# Designing a nanobody against the mRNA interferase RelE/StbE

Our target is the mRNA interferase RelE/StbE from Actinomycetes.

Here is the target sequence: MSGWHLEITRDALKTLGKIDKPMRRRLQTAIDNLADNPRPNGVVALTSEPGYLRLRVGDYRVIYRVEDERLVVVVVDLGHRREIYDR

And here is the starting nanobody, numbered sequentially along its chain: QVQLVESGGGSVQAGGSLRLSCAASGNLSNVISYGWFRQAPGKEREGVAALVPDSPLRYYADSVKGRFTVSLDNAKNTVYLQMNSLKPEDTALYYCAADEYNDDDDDDDGGVTTYWGQGTQVTVSA

Predicted starting complex, target first:
Amino acid sequence: MSGWHLEITRDALKTLGKIDKPMRRRLQTAIDNLADNPRPNGVVALTSEPGYLRLRVGDYRVIYRVEDERLVVVVVDLGHRREIYDR
Amino acid sequence: QVQLVESGGGSVQAGGSLRLSCAASGNLSNVISYGWFRQAPGKEREGVAALVPDSPLRYYADSVKGRFTVSLDNAKNTVYLQMNSLKPEDTALYYCAADEYNDDDDDDDGGVTTYWGQGTQVTVSA
């Protein structure tokens, strides 16, 4: 499959840079793989924000959307699962 | 430490193209992103484009999407900004920046230090 272009919002990029290096590398690898397969097994659609998908990477979540017409994946948010209100 | 030196600025007519270069040196092993920013007289500095080394991830401001392309030559440790279809509104001082993750998490910025170049002027005439 030809690769998808990967975009990221400015805020998500800053968040990624603040994550400890071992976890940042895991997140980066998982995000990079979306260029080959934008809907890997295990992703879920967000019910609260239609059109957005959630990818789990350990204790972290990556929120993104797929723009099929442009062949672009846009990472819009990422963070630790505790930053989602679920305590 | 990271040092950044920009070059390639100049004057061009609207519709023209320029390629900016940013030579990075020093200890680059902890650089997590490179970016380009710009500041026009009387305006705030704004992010233009960014990339993650060894990754296809890119950021572009809406005002430059489709016209500007950021890239990295790892062999030369040089970041480029290819600027096509230039408009007078693109006139600004352009800065290269690098974000470095440091292992010392004892400051409030979350362990990220940003290094800046000196800037290179781009002037686009009508």
């Amino acid at each position: 499959m030809s690769g998808w272009h990967l975009e990221i919002t400015r805020d998500a990029l800053k968040t990624l840079g603040k994550i400890d290096k071992p976890m940042r590398r895991r997140l980066q690898t998982a995000i990079d793989n979306l260029a080959d397969n934008p809907r890997p097994n295990g992703v879920v659609a967000l019910t609260s924000e239609p059109g957005y998908l959630r990818l789990r990477v350990g204790d972290y979540r990556v929120i993104y959307r797929v723009e099929d017409e442009r062949l672009v994946v846009v990472v819009v948010d990422l963070g630790h699962r505790r930053e989602i209100y679920d305590r | 430490q990271v040092q950044l030196v920009e070059s390639g600025g100049g004057s061009v007519q609207a519709g023209g193209s320029l390629r900016l270069s940013c030579a990075a040196s020093g200890n680059l092993s902890n650089v997590i992103s490179y970016g380009w920013f710009r500041q026009a007289p009387g305006k705030e500095r704004e992010g233009v484009a960014a990339l993650v080394p060894d990754s296809p991830l890119r950021y572009y401001a809406d005002s430059v999407k489709g016209r500007f392309t950021v890239s990295l030559d790892n062999a030369k440790n040089t970041v480029y900004l290819q600027m096509n279809s230039l408009k007078p509104e693109d006139t600004a001082l352009y800065y290269c920046a690098a974000d470095e993750y440091n292992d010392d998490d004892d400051d409030d910025d979350g362990g990220v230090t940003t290094y800046w170049g000196q800037g290179t002027q781009v002037t686009v005439s009508a």

Structures and binding changes alike are computed for each variant, not measured.

## R58N

We begin in the binder's CDR2, where, according to the prediction, R58N makes the binder worse at holding the target. The backbone of R58 hydrogen-bonds to the backbone of L6 and I8, in a target strand. With asparagine, the binder cannot be placed reliably, so we cannot say which contacts suffer. The starting design remains the running best.

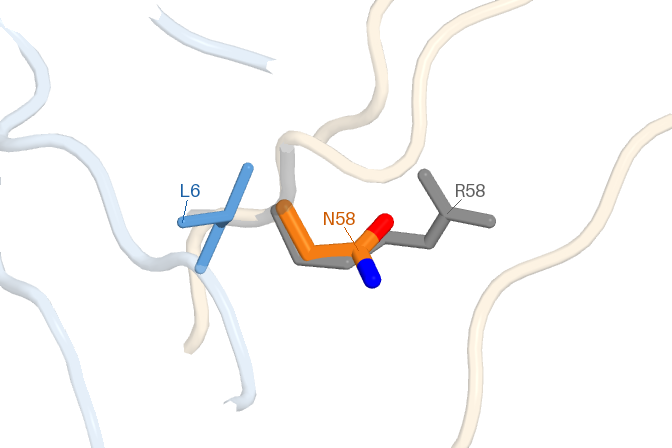
R58N beside target L6, with the old side chain gray, the new one orange and the target blue. Each close-up shows one of several predicted models, with close polar atoms joined by dashes; the discussion ignores those that don't recur across predictions.

## P56R

The P56R mutant's predicted grip is tighter than before. Proline at this CDR2 position rests against target L6 and D32. Arginine keeps both, reaches A35, hydrogen-bonds to D32 through its backbone and forms a salt bridge with D36. A long, positive side chain seems to suit this acidic helix, even though binder S55 and L57 lose some packing. We carry P56R forward.

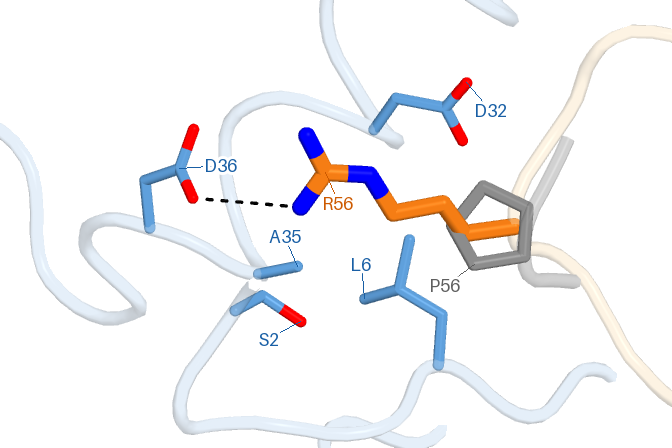
P56R with target L6, D32, A35 and D36.

## L57V

For L57V, next door, the predicted outcome is a loss of affinity. Leucine lies against target I8 and I31, spanning strand and helix. The shorter valine touches only the strand, at L6 and I8, while binder R56 loses target L6 and A35. Leucine's reach probably matters, and it stays.

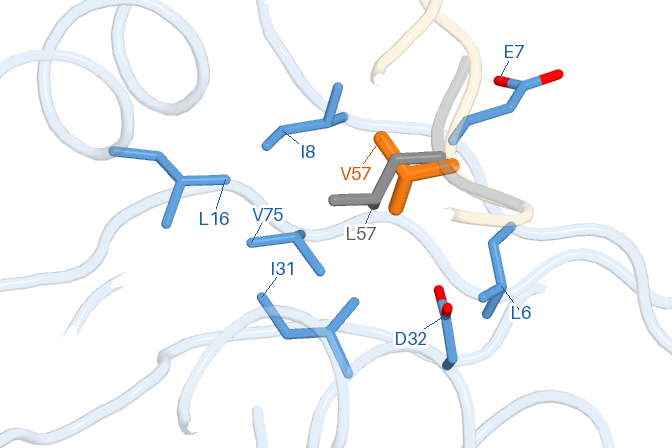
L57V among target residues including L6, I8 and I31.

## G111N

Over in CDR3, G111N is predicted to make the binder better at holding the target. Neither glycine nor asparagine touches the target consistently, so the contacts do not explain the gain. N111 joins the running best.

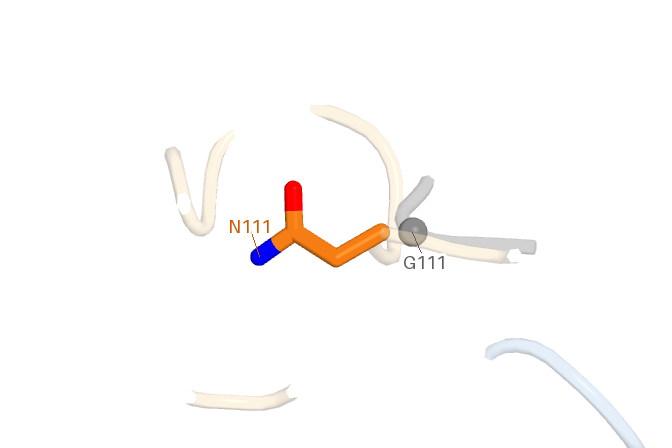
G111N, with no target residue near enough to draw.

## Y59N

Back in CDR2, the Y59N mutant's modelled grip is looser than before. Tyrosine lies along target I8, T9 and R10, whereas asparagine offers a hydrogen bond to the backbone of I8. That bond apparently cannot replace the ring's broad surface, so we keep tyrosine.

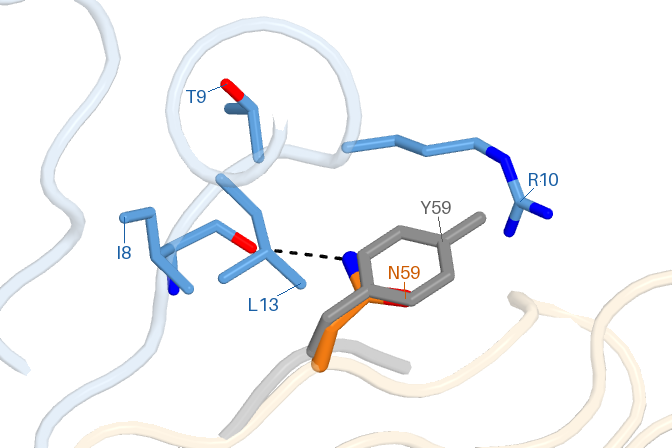
Y59N with target I8, T9, R10 and L13.

## R58L

With R58L, the prediction is a loss of affinity. Leucine preserves the backbone pairing with target L6 and I8, but neighbouring binder Y59 comes away from I8. Arginine may help position this stretch of CDR2, even though its own contacts run through the backbone. R58 stays.

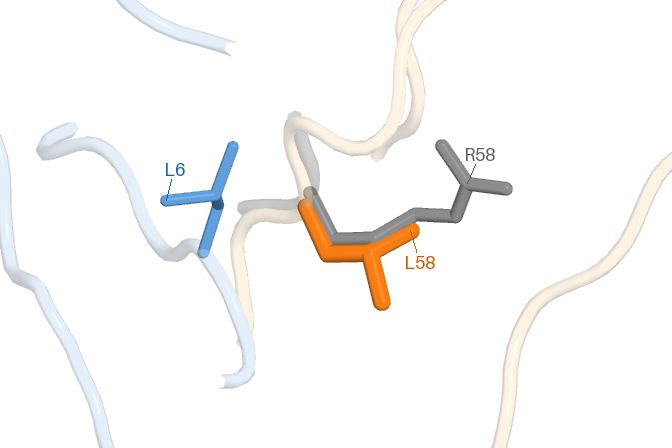
R58L beside target L6.

## N30Y

According to the prediction, the CDR1 swap N30Y leaves the binder worse at holding the target. Asparagine only grazes target K21, and tyrosine finds no lasting partner. Elsewhere, binder Y60 gains contact with target E7, while binder I32 loses target R24. Perhaps the larger ring unsettles CDR1. We keep N30.

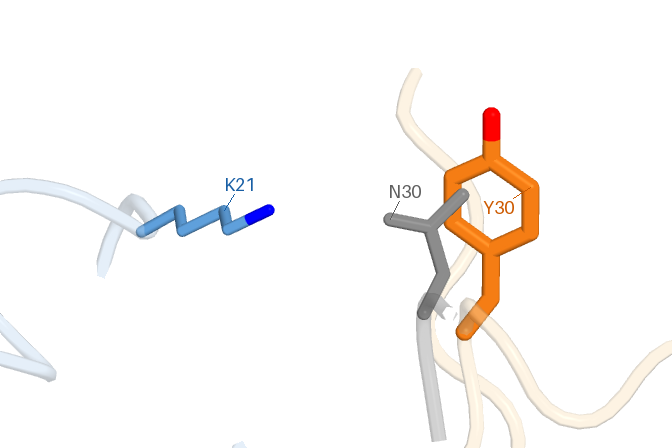
N30Y beside target K21.

## L57W

The L57W mutant's computed grip is far looser than before. Leucine fits against target I8 and I31, but tryptophan gives us no trustworthy structure to compare. Remembering valine, we might infer that this hydrophobic spot is particular about size, with tryptophan too bulky. Leucine stays.

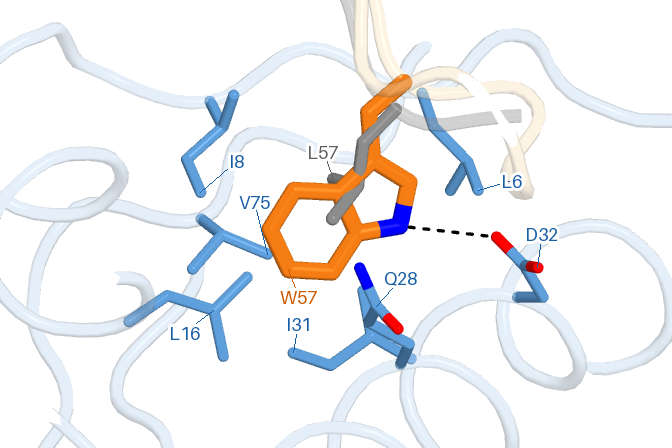
L57W among target residues including I8, L16, Q28 and I31.

## Y101L

For Y101L, in CDR3, the predicted outcome is lower affinity. Tyrosine leans on target R24, while leucine merely brushes G17 and R24. In this design, the smaller side chain seems unable to replace the ring's packing. The running best is unchanged.

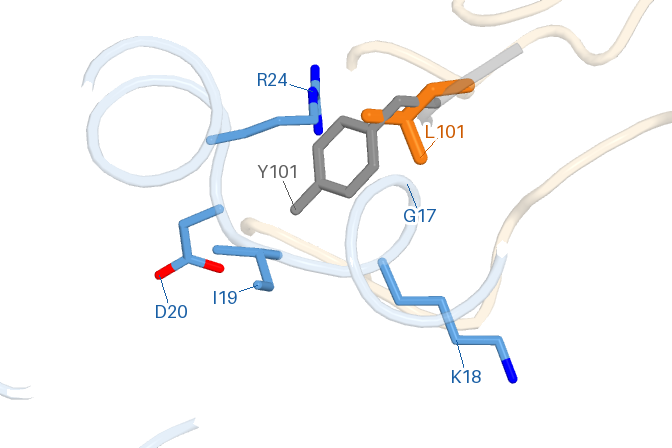
Y101L with target G17, K18, I19, D20 and R24.

## R56P

Going back to proline with R56P is predicted to weaken the binder's hold. Packing against target L6 and D32 survives, and binder L57 regains L6. But the A35 contact, the hydrogen bond to D32 and the salt bridge with D36 all disappear. This mirrors the earlier swap, and we keep arginine.

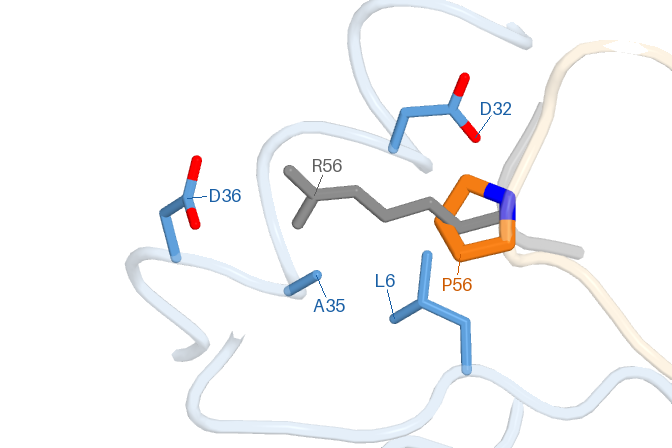
R56P with target L6, D32, A35 and D36.

## R56E

The R56E mutant's expected grip is looser than that of the running best. Glutamate retains target L6 and the backbone hydrogen bond to D32, but gives up the salt bridge and the packing against D32 and A35. That hydrogen bond alone appears insufficient, and the helix's acidic residues probably repel another negative charge. R56 stays.

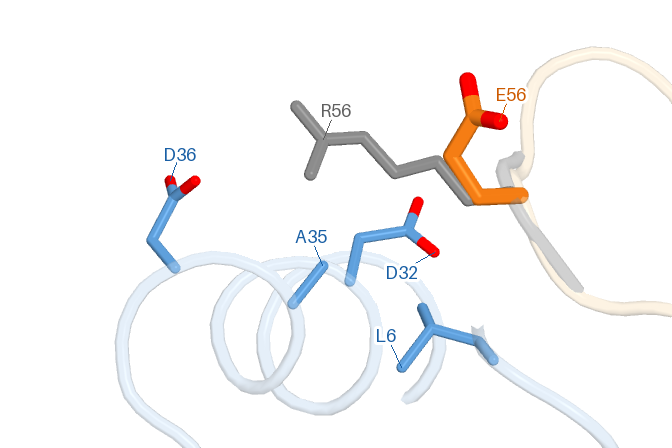
R56E with target L6, D32, A35 and D36.

## V112T

For V112T, in CDR3, the predicted outcome is a gain of affinity. Valine skims target G17 and K18, and threonine skims only G17. The swap replaces a methyl group with a hydroxyl, but such faint contacts do not tell us why that helps. We carry T112 forward.

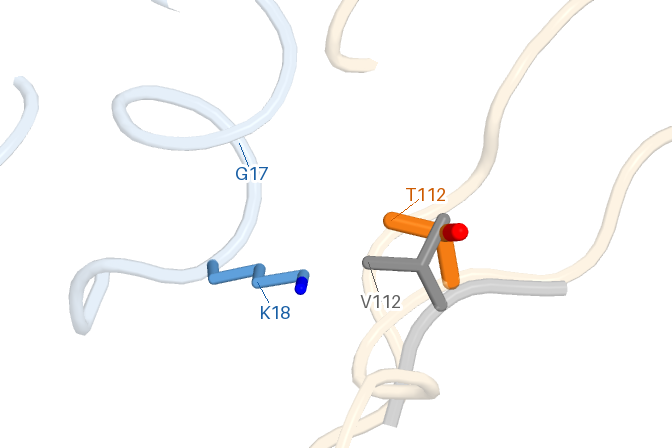
V112T beside target G17 and K18.

## I32V

In CDR1, the prediction says I32V makes the binder better at holding the target. Both side chains sit against target G17 and R24. What changes is binder Y101, which picks up target K18 and I19. Trimming one carbon may let CDR3 settle closer. V32 enters the running best.

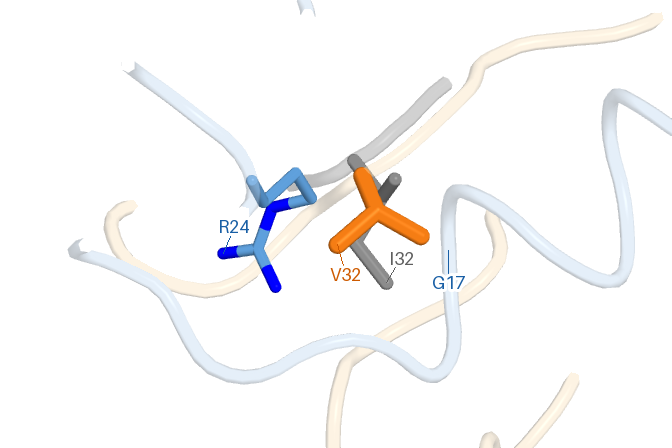
I32V with target G17 and R24.

## S55Y

The S55Y mutant's predicted grip is about as tight as before. This CDR2 swap trades serine's hydrogen bond to target D32 for packing against Q28 and D32. Binder R56 gains a salt bridge with D32 and a hydrogen bond to its backbone, while target L6 passes from binder R56 to L57. These exchanges seem to cancel, and serine stays.

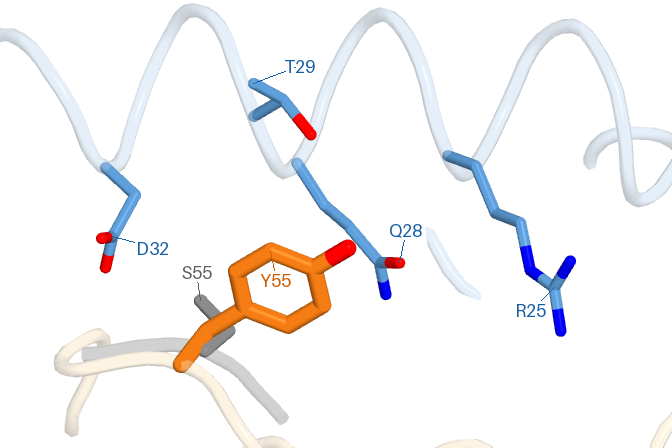
S55Y with target R25, Q28, T29 and D32.

## V32D

For V32D, the prediction is a large loss of affinity. Aspartate forms a salt bridge with target R24, but valine's packing against G17 and R24 goes, and binder Y101 loses target I19 and D20. Why doesn't the charge pair help? Taking a carboxylate out of water is costly, and the bridge probably cannot repay both that and the lost packing. We keep valine.

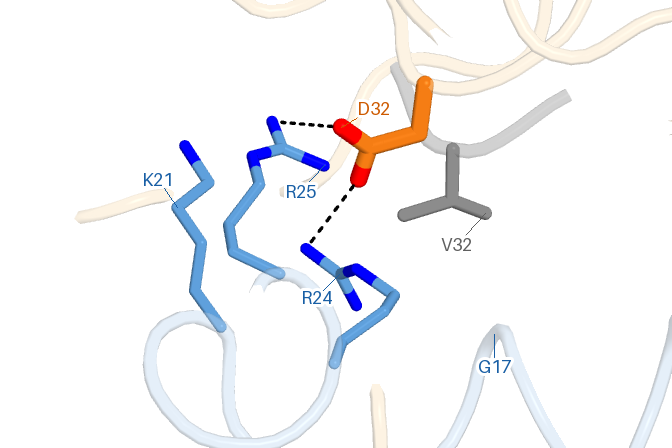
V32D with target G17, K21, R24 and R25.

## G110D

According to the prediction, G110D in CDR3 makes the binder no better or worse at holding the target. Glycine pairs backbone to backbone with target K18, whereas aspartate makes no persistent contact. Binder N111 now rests against K18 and hydrogen-bonds to its backbone, plausibly compensating. Glycine stays.

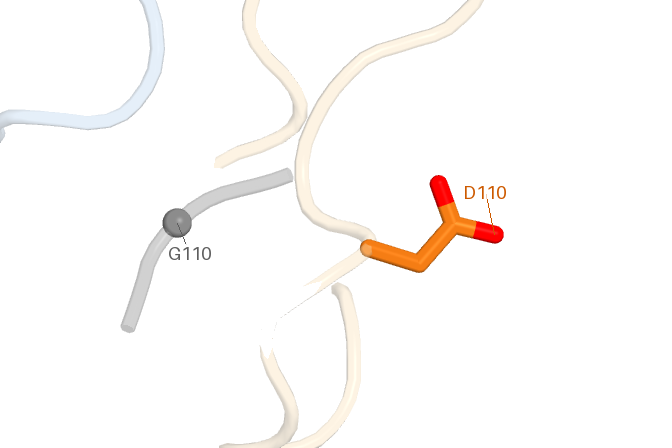
G110D, with the old binder laid onto the new pose and no target residue near enough to draw.

## Y101L, with V32 and T112 in place

This Y101L mutant's modelled grip is about the same as that of the running best. Tyrosine now lies against target K18, I19 and D20, and leucine keeps only K18. Earlier, leucine made only glancing contacts, so this foothold may be why it is tolerated here. A swap's effect can depend on its surroundings. We retain Y101.

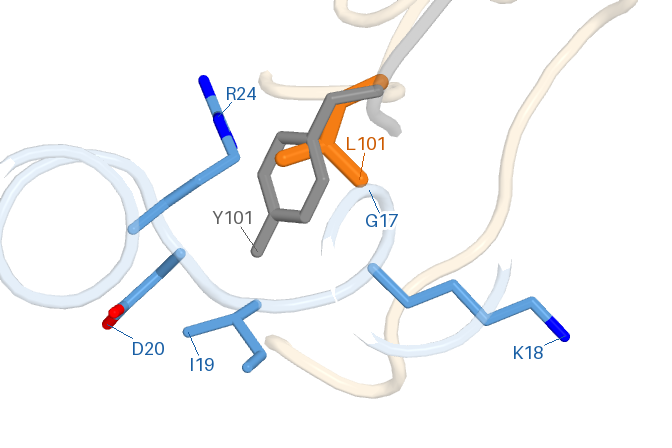
Y101L alongside target G17, K18, I19, D20 and R24.

## P56R, G111N, V112T and I32V together

The best design overall carries these four swaps. It is predicted to bind far better than the start, with a confidently modelled interface.

Here is its sequence: QVQLVESGGGSVQAGGSLRLSCAASGNLSNVVSYGWFRQAPGKEREGVAALVPDSRLRYYADSVKGRFTVSLDNAKNTVYLQMNSLKPEDTALYYCAADEYNDDDDDDDGNTTTYWGQGTQVTVSA

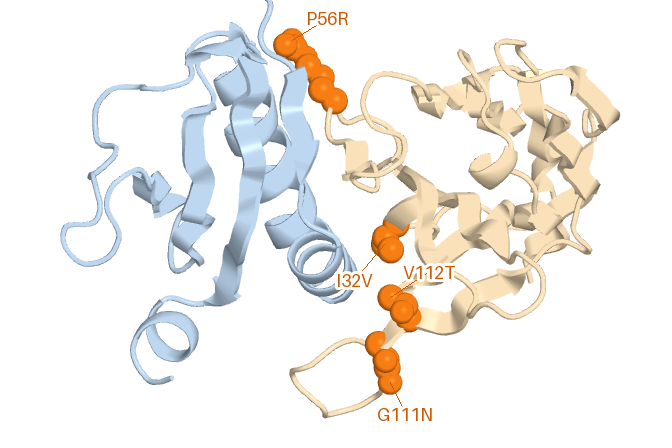
The whole final complex, with the target pale blue, the binder pale orange and the side chains that differ from the start as orange spheres.

So what does this target want? The predictions favor a CDR2 that pairs with the target strand at L6 and I8 through the backbone of R58, where arginine beats asparagine and leucine. Around it, they favor a long, positive residue at 56 facing target D32 and D36, a leucine-sized hydrophobe at 57 against I8 and I31, and an aromatic ring at 59 against R10. Binder V52 against target Q28 and binder K65's salt bridge with target E7 also appear, though neither is tested.

In the binder's other loops, the predictions favor a compact hydrophobe at 32, against target G17 and R24. Binder Y101 and G110 meet the region around target K18, but each tolerates a swap in the final design, as does S55 in CDR2. N111 and T112 are preferred for reasons the contacts leave open.

They disfavor proline or glutamate at binder position 56, shrinking or enlarging L57, trading the ring at 59 for asparagine, tyrosine at 30, and a negative charge at 32, even when it makes a salt bridge.